A minibinder and its variants against a HAD family phosphatase

The target is a HAD family phosphatase, or possibly one domain of it: MAGEGRGFRLRKDRREPMAKAVLFDCDGVLLDSEYQYLDSVSRYLRTLGREAGIEELAYLVGTDIRRITEQLKKDYHLEGYGTEELIRGQRALFYKEFYGEGKLSPMEGLVAFLDRLRAAGIRMAVASSSPQEYVDYVLGQLKIGEYFEFALGRENVQRAKPAPDLYLEAMRRLKILPHEAVVIEDSQNGVAAGLASGAYVIAYKGSVVRQDTSGAHRTVFSFQEIGVEELKKDL

The starting design is a minibinder of 77 residues: SRSERLLAMSDPEILVGMTIEELEELLEEVEEAYEEEEDPKLRKQLKEFITMLKFIIIDMKYDEEGKDGFYSWILNK

Predicted complex (target, then binder):
Amino acid sequence: MAGEGRGFRLRKDRREPMAKAVLFDCDGVLLDSEYQYLDSVSRYLRTLGREAGIEELAYLVGTDIRRITEQLKKDYHLEGYGTEELIRGQRALFYKEFYGEGKLSPMEGLVAFLDRLRAAGIRMAVASSSPQEYVDYVLGQLKIGEYFEFALGRENVQRAKPAPDLYLEAMRRLKILPHEAVVIEDSQNGVAAGLASGAYVIAYKGSVVRQDTSGAHRTVFSFQEIGVEELKKDL
Amino acid sequence: SRSERLLAMSDPEILVGMTIEELEELLEEVEEAYEEEEDPKLRKQLKEFITMLKFIIIDMKYDEEGKDGFYSWILNK
């Protein structure tokens, strides 16, 4: 047997198909926005004489500001305050901390990773369940917009994550096949969306608030763990 | 200047006390100032203010409608 059961001898070639694109989630991947939000809540509570660390507040993830406020009233004994007063206070502090020059920082190691992808000719796009305007703002503030051919916010598809729609639309615009794409996600819904799209899914767990991403093909805690050669082999 | 006067209103503590209608009127005024402003630094500040106003308006409208607002987008992904 010649070892070429499929017709001709294949040679290992460094130009064999590799990941042609990396598709990024936004929140929890490009920046630690959940940490920044929880930090703003912690600081707001301190203005009211309550102490709460980020770990104590992690249970707020996955809900809305009215439910958060009712829970905070119960947990931190704020029943003497009006609900609208507390909502306004939280909003004011978060907007003050989130909007404006110098308020946002990219995830540690992200920019160096984007540089390595660009140097290797790997294309990049963002796909987020957040509104388009939010995604555009984040990319502008982090000064990383030039790395991405485009960014898709929620409005670009009918179904949000965990449906694959966002990642499929990104692949369609890049004119690539699912097996040529790597998805980087930090969330349960996002990993599910990436898997349903047929992409190779890397779960990034470098953000402070972590979710169940156990279905991913690979897990990393730092972008330094993702080498260009590893992306080739993962196909 | 008009731009500097408007930018003095960009304090979130002021903005969160305004109604959606008042925020929409302010947004129109800031957009007009942006179109007329020639100083690149002031134009950048006005553009950032426009972006913040749009987010606050959307967040408040979602809250009024009982929908998941801005915080849910960040937290739910």

The site spans target helices bearing the aromatic residues Tyr37, Phe94, Tyr95, Tyr134 and Tyr137, and loops bearing Tyr99 and Pro131. Charged target residues, including Arg91, Glu101, Glu133 and Arg154, accompany them. The binder meets this surface mainly with its second, fourth and fifth helices. All structures and effects here are computed, not measured, and each outcome comes from comparing predicted interfaces. Each variant is made from, and judged against, the best design so far, called the current lead.

The first variant swaps Met52 to His and Phe55 to Leu in the binder's fourth helix, and is expected to enhance affinity greatly. His52 keeps methionine's contact with target Tyr99 and adds Tyr137. Leu55 fits among the same target residues as phenylalanine, Tyr99, Glu133, Tyr134 and Tyr137, while binder Ile58 and Tyr62 now reach target Pro131. The smaller side chain may let the helix settle closer, though neither swap can be credited alone. This variant becomes the current lead.

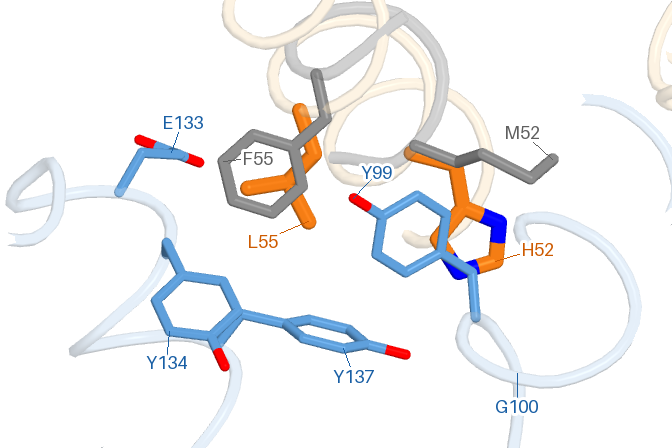
Phe55 to Leu and Met52 to His, with old side chains in gray, new ones in orange, and target residues including Tyr99, Tyr134 and Tyr137 in blue. Here and below, any dashes link polar atoms that lie close in one sampled model; the discussion ignores those that don't recur across predictions.

Swapping Leu55 to His, Asp59 to Gln and Gly69 to Val is expected to reduce affinity sharply. His55 gains a hydrogen bond to the backbone of target Glu133, but puts a polar ring among the tyrosines. Gln59 loses aspartate's salt bridge to target Arg91 and hydrogen bond to Tyr95. These changes probably outweigh the new contacts that Val69, in a binder loop, makes with target Asp64 and Ile65.

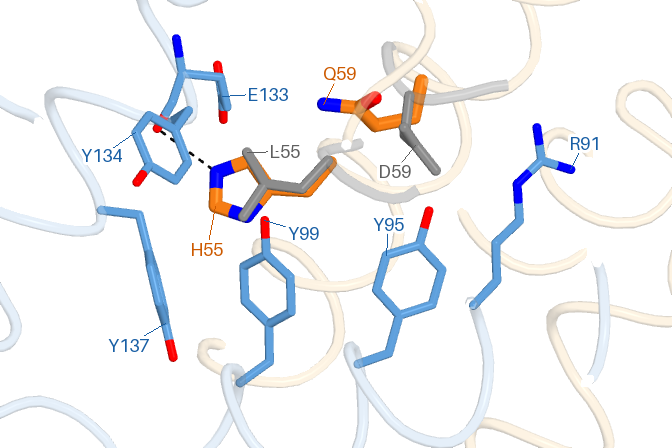
Leu55 to His and Asp59 to Gln, with target Arg91, Tyr95, Tyr99 and Glu133.

Tyr62 to Asp in the fourth helix, together with Phe70 to Met in the fifth, is expected to enhance affinity. Tyr62 rests against target Pro131, whereas Asp62 forms a salt bridge with Arg154. The flexible Met70 stays beside target Phe94 and exchanges Ile65, Arg91 and Tyr95 for Tyr99 and Tyr134. The new charge pair is a plausible contributor, as is the repacking. Both swaps are carried forward.

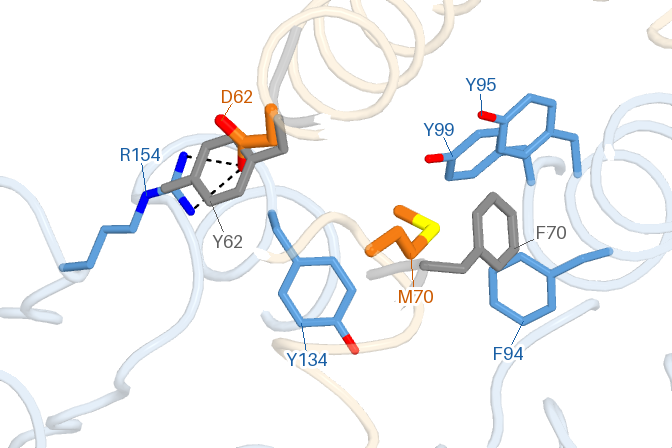
Phe70 to Met and Tyr62 to Asp, the old binder laid onto the new pose, with target Phe94, Tyr99, Tyr134 and Arg154.

With His52 to Gln, Tyr71 to Ile and Leu75 to Phe, predicted affinity is about the same. Gln52 loses target Tyr137, while in the fifth helix Ile71 keeps tyrosine's target neighbours, Tyr37, Ile65 and Ile68. The larger Phe75 adds target Leu38, and its backbone forms a hydrogen bond with Gln211. Gains and losses may cancel, and the current lead stands.

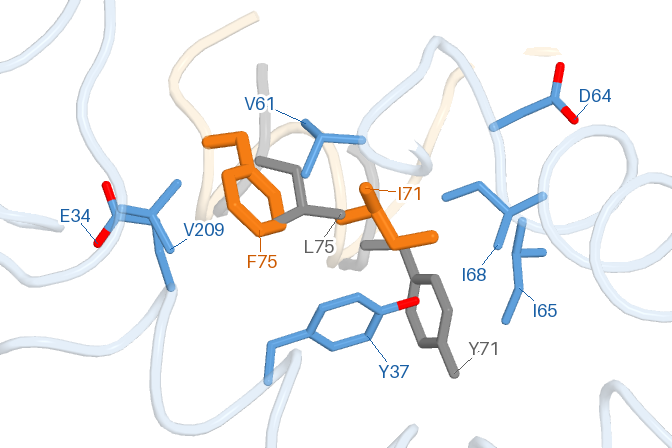
Leu75 to Phe and Tyr71 to Ile, with target Glu34, Tyr37, Val61, Ile65 and Ile68.

A variant with Glu48 to Met and Lys77 to Gln is expected to leave affinity essentially unchanged. Met48 removes a negative charge from beside target Glu101. At the binder's C-terminus, Gln77 gives up lysine's salt bridges to target Glu34 and Asp186 and its hydrogen bond to the Asp27 backbone. Relief of repulsion may offset the lost attraction, or neither position may matter much. Neither swap is kept.

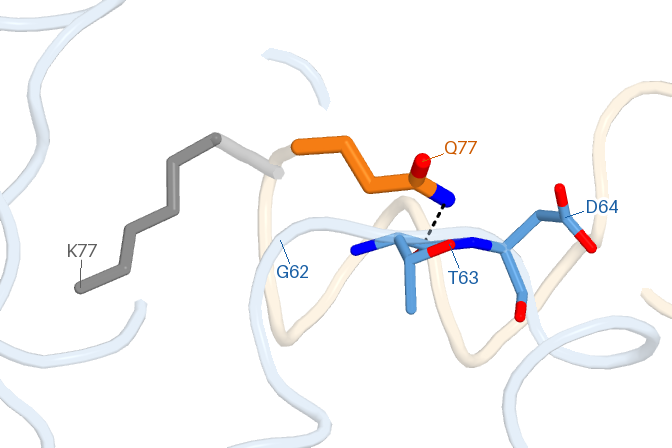
Lys77 to Gln, the old binder laid onto the new pose, with target Gly62, Thr63 and Asp64.

Asp62 to His and Asp63 to Trp, neighbouring swaps in the fourth helix, are expected to reduce affinity. His62 loses the salt bridge to target Arg154 and only grazes Pro131. Trp63 lies against target Ile65, Arg66, Ile87 and Arg91, but cannot pair with the charges of those arginines as aspartate does. Extra surface seems a poor exchange for complementary charge here.

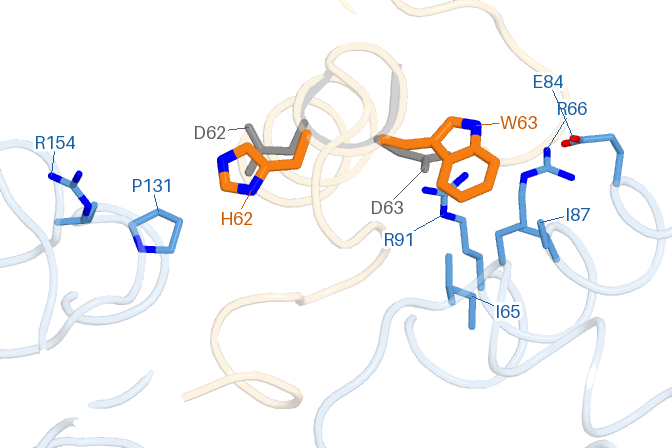
Asp63 to Trp and Asp62 to His, with target Arg66, Ile87, Arg91 and Arg154.

Combining Glu48 to Arg with Asp62 to Asn is expected to reduce affinity. Arg48 replaces a like charge near target Glu101 and touches that residue, though without a salt bridge. Asn62 has nearly the shape of aspartate but no charge, and lets go of target Arg154. That loss is the likelier cause.

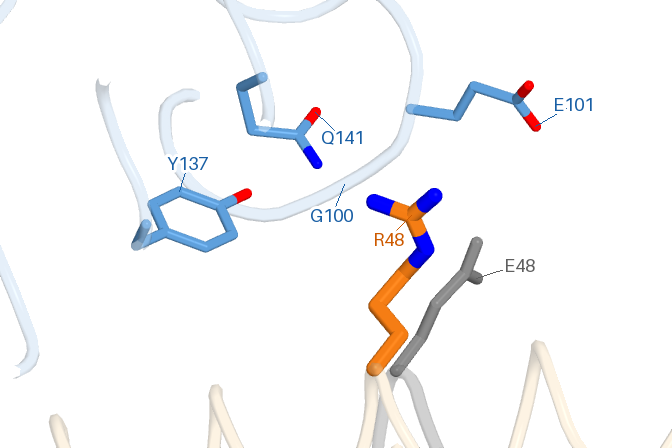
Glu48 to Arg, with target Glu101, Tyr137 and Gln141.

The pairing of Asp59 to Gly and Asp62 to His is expected to reduce affinity. Binder position 59 loses its bonds to target Arg91 and Tyr95, and position 62 its bridge to target Arg154. Glycine also tends to destabilize helices, so the cost may extend beyond the missing contacts.

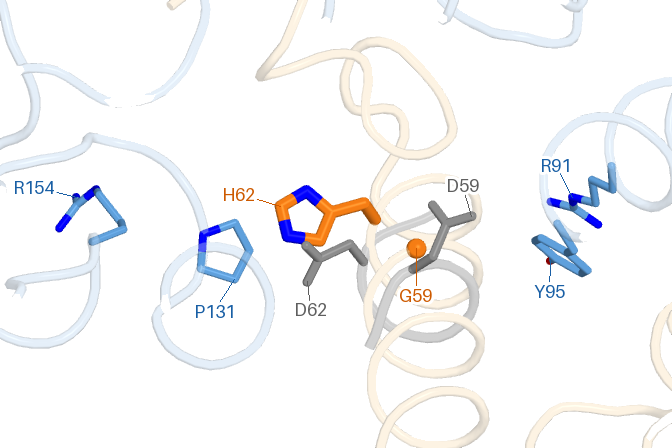
Asp59 to Gly and Asp62 to His, with target Arg91, Tyr95, Pro131 and Arg154.

Together, Ile58 to Tyr, Asp59 to Ser and Tyr71 to Val are expected to reduce affinity greatly. Tyr58 stays against target Pro131 and adds a hydrogen bond to Glu155. However, the short, neutral Ser59 loses the bonds to target Arg91 and Tyr95, and Val71 gives up target Ile65 and Ile68 while gaining Phe94. Either shortened side chain could contribute to the decline.

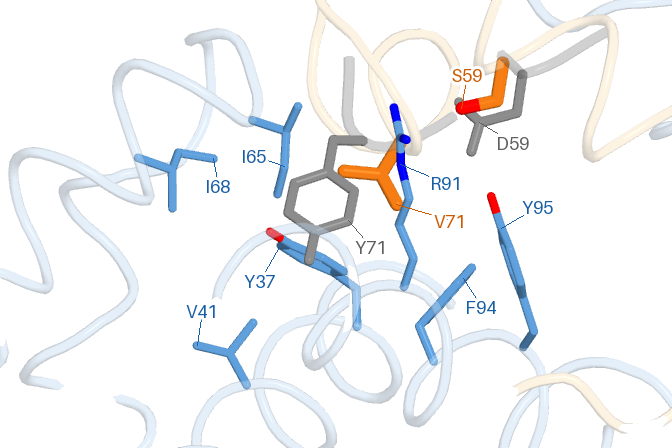
Tyr71 to Val and Asp59 to Ser, with target Tyr37, Ile65, Ile68, Arg91 and Tyr95.

A variant carrying Asp62 to Ser and Trp73 to Phe is expected to reduce affinity. In the fifth helix, Phe73 touches the same target residues as tryptophan, Ser130, Pro131 and Tyr134, while Ser62 finds no lasting partner. The missing bridge to target Arg154 is again the simplest explanation, although the smaller ring may also cost something.

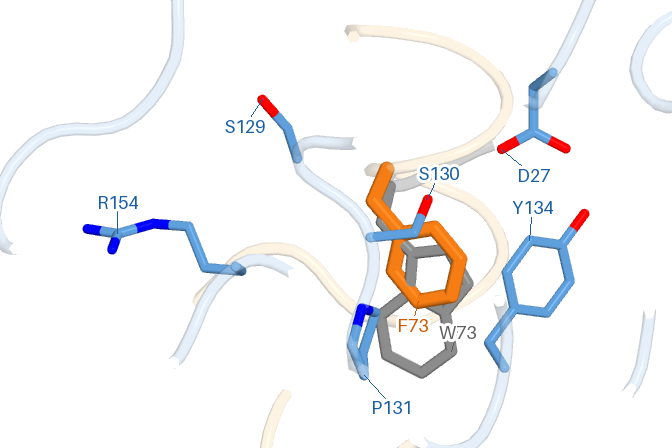
Trp73 to Phe, with target Ser130, Pro131 and Tyr134.

Leu55 to Glu, with Asn76 to Leu in the binder's tail, is expected to reduce affinity markedly. Glu55 forms a hydrogen bond with target Tyr99, but loses Tyr137 and brings a negative charge against Glu133. Leu76 cannot make asparagine's hydrogen bonds to the target backbone at Gly62 and Thr63. Each swap appears to mismatch its surroundings, one by adding charge and the other by removing polarity.

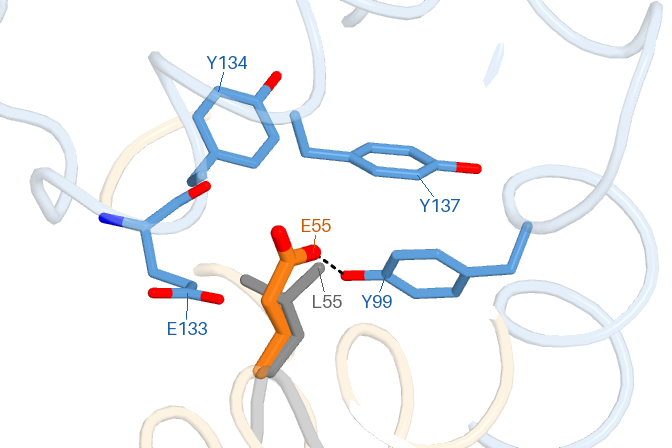
Leu55 to Glu, with target Tyr99, Glu133, Tyr134 and Tyr137.

Swapping Thr51 to Ile and Leu55 to Arg is expected to reduce affinity greatly. In the current lead, both positions touch target Tyr137. The variant cannot be placed reliably on the target, so contacts offer no explanation. A long, charged side chain may simply fit badly among the tyrosines.

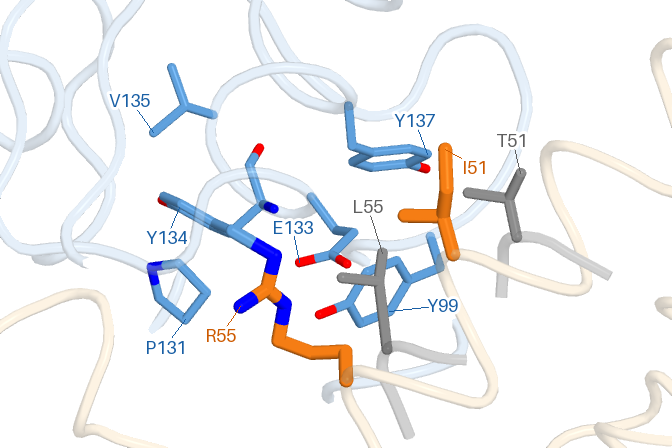
Leu55 to Arg and Thr51 to Ile, with target Tyr99, Glu133, Tyr134 and Tyr137.

Leu55 to Lys and Ile58 to Pro are together expected to reduce affinity steeply. The binding geometry is too uncertain for new contacts to be read. On general grounds, lysine would be costly to bury in leucine's place, and proline could distort the fourth helix where Ile58 meets target Pro131.

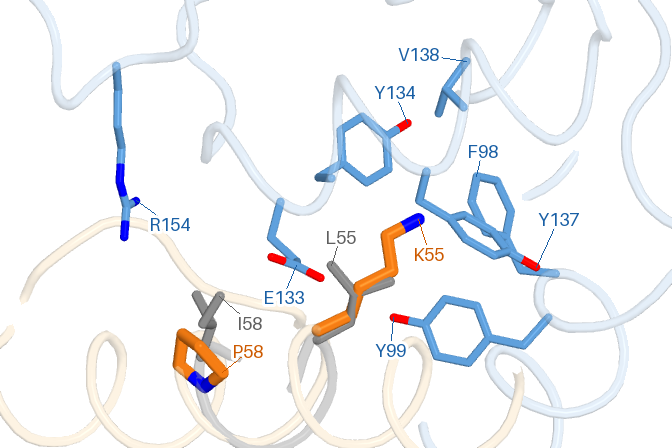
Leu55 to Lys and Ile58 to Pro, the variant laid onto the earlier design's pose, with target Tyr99, Glu133, Tyr134 and Tyr137.

Little change in affinity is expected from Pro12 to Tyr and His52 to Gln. In the second helix, Tyr12 retains proline's contacts with target Ala92, Tyr95 and Lys96 and extends to Tyr99, while Gln52 again loses target Tyr137. Both positions appear to tolerate some variation, and the current lead is retained.

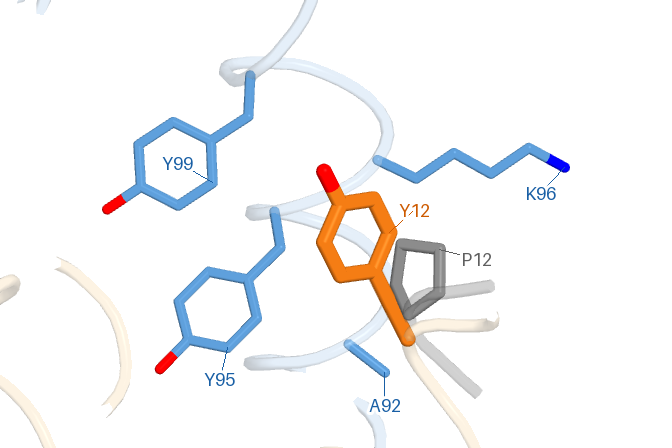
Pro12 to Tyr, with target Ala92, Tyr95, Lys96 and Tyr99.

Asp68 to Gly, Met70 to Thr and Tyr71 to Arg, around the start of the fifth helix, are expected to enhance affinity. Arg71 stays against target Tyr37 and Ile68, loses Ile65, and adds a hydrogen bond to the Leu60 backbone, as suits a long side chain with a polar tip. Thr70 keeps target Phe94 and trades Tyr99 and Tyr134 for Tyr37. Nearby, binder Ile74 gains target Tyr37 and Phe98, and binder Leu75 gains target Leu38. Binder position 68 has no lasting contact before or after, but glycine may free the loop and help the helix settle. The contributions cannot be separated, and all three swaps pass into the current lead.

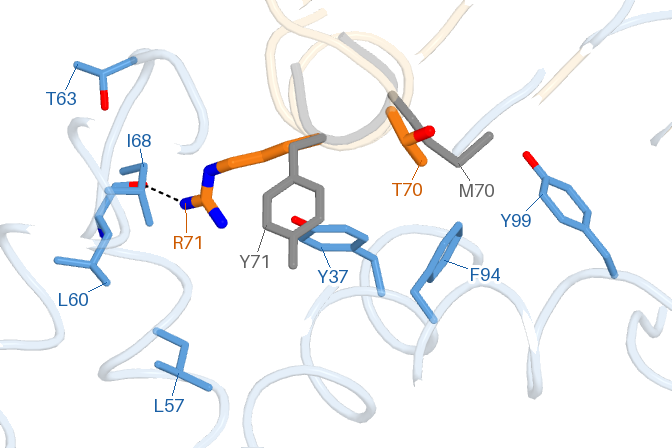
Tyr71 to Arg and Met70 to Thr, with target Tyr37, Leu60, Ile68 and Phe94.

Swapping Lys44 to Asn and Trp73 to Tyr is expected to reduce affinity. In the fourth helix, Asn44 loses lysine's salt bridge to target Glu101. Tyr73 still touches target Ser130 and Pro131, but the contact with Tyr134 and the backbone hydrogen bond to Ser130 are gone. The lost charge, the smaller ring or both may be responsible, and neither swap is kept.

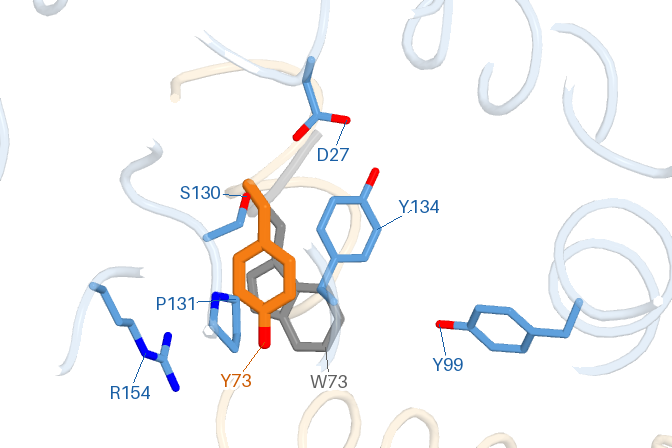
Trp73 to Tyr, with target Ser130, Pro131 and Tyr134.

The best design of the series differs from the start in having His52, Leu55, Asp62, Gly68, Thr70 and Arg71. This combination is expected to enhance affinity greatly, and its interface is predicted with confidence. Its sequence is: SRSERLLAMSDPEILVGMTIEELEELLEEVEEAYEEEEDPKLRKQLKEFITHLKLIIIDMKDDEEGKGGTRSWILNK

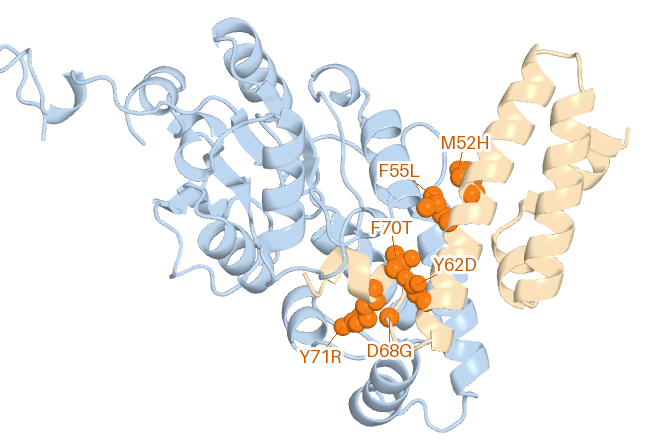
The whole final complex, with the target in pale blue, the binder in pale orange and the side chains that differ from the start as orange spheres.

The predictions favor a binder that covers the target's aromatic surface with mostly nonpolar side chains and answers the surrounding charges, though preferences at single positions are inferred from combined swaps. On the fourth helix, they favor a compact hydrophobic residue such as Leu55 among target Tyr99, Tyr134 and Tyr137, with His52 alongside. Acids suit binder positions 59, 62 and 63, which in the best design meet target Tyr95, Arg154 and Arg91 respectively, and binder Lys44 complements target Glu101.

On the fifth helix, the favored arrangement follows a loop glycine with a small Thr70, an Arg71 that reaches the target backbone, a broad Trp73 against target Pro131 and Tyr134, and aliphatic Ile74 and Leu75 beside target Tyr37. Binder positions 12, 48 and 77 appear more forgiving. The predictions argue against a polar or charged residue at binder position 55, proline within the fourth helix, and giving up the acids at 59 or 62, even when other contacts are gained in return.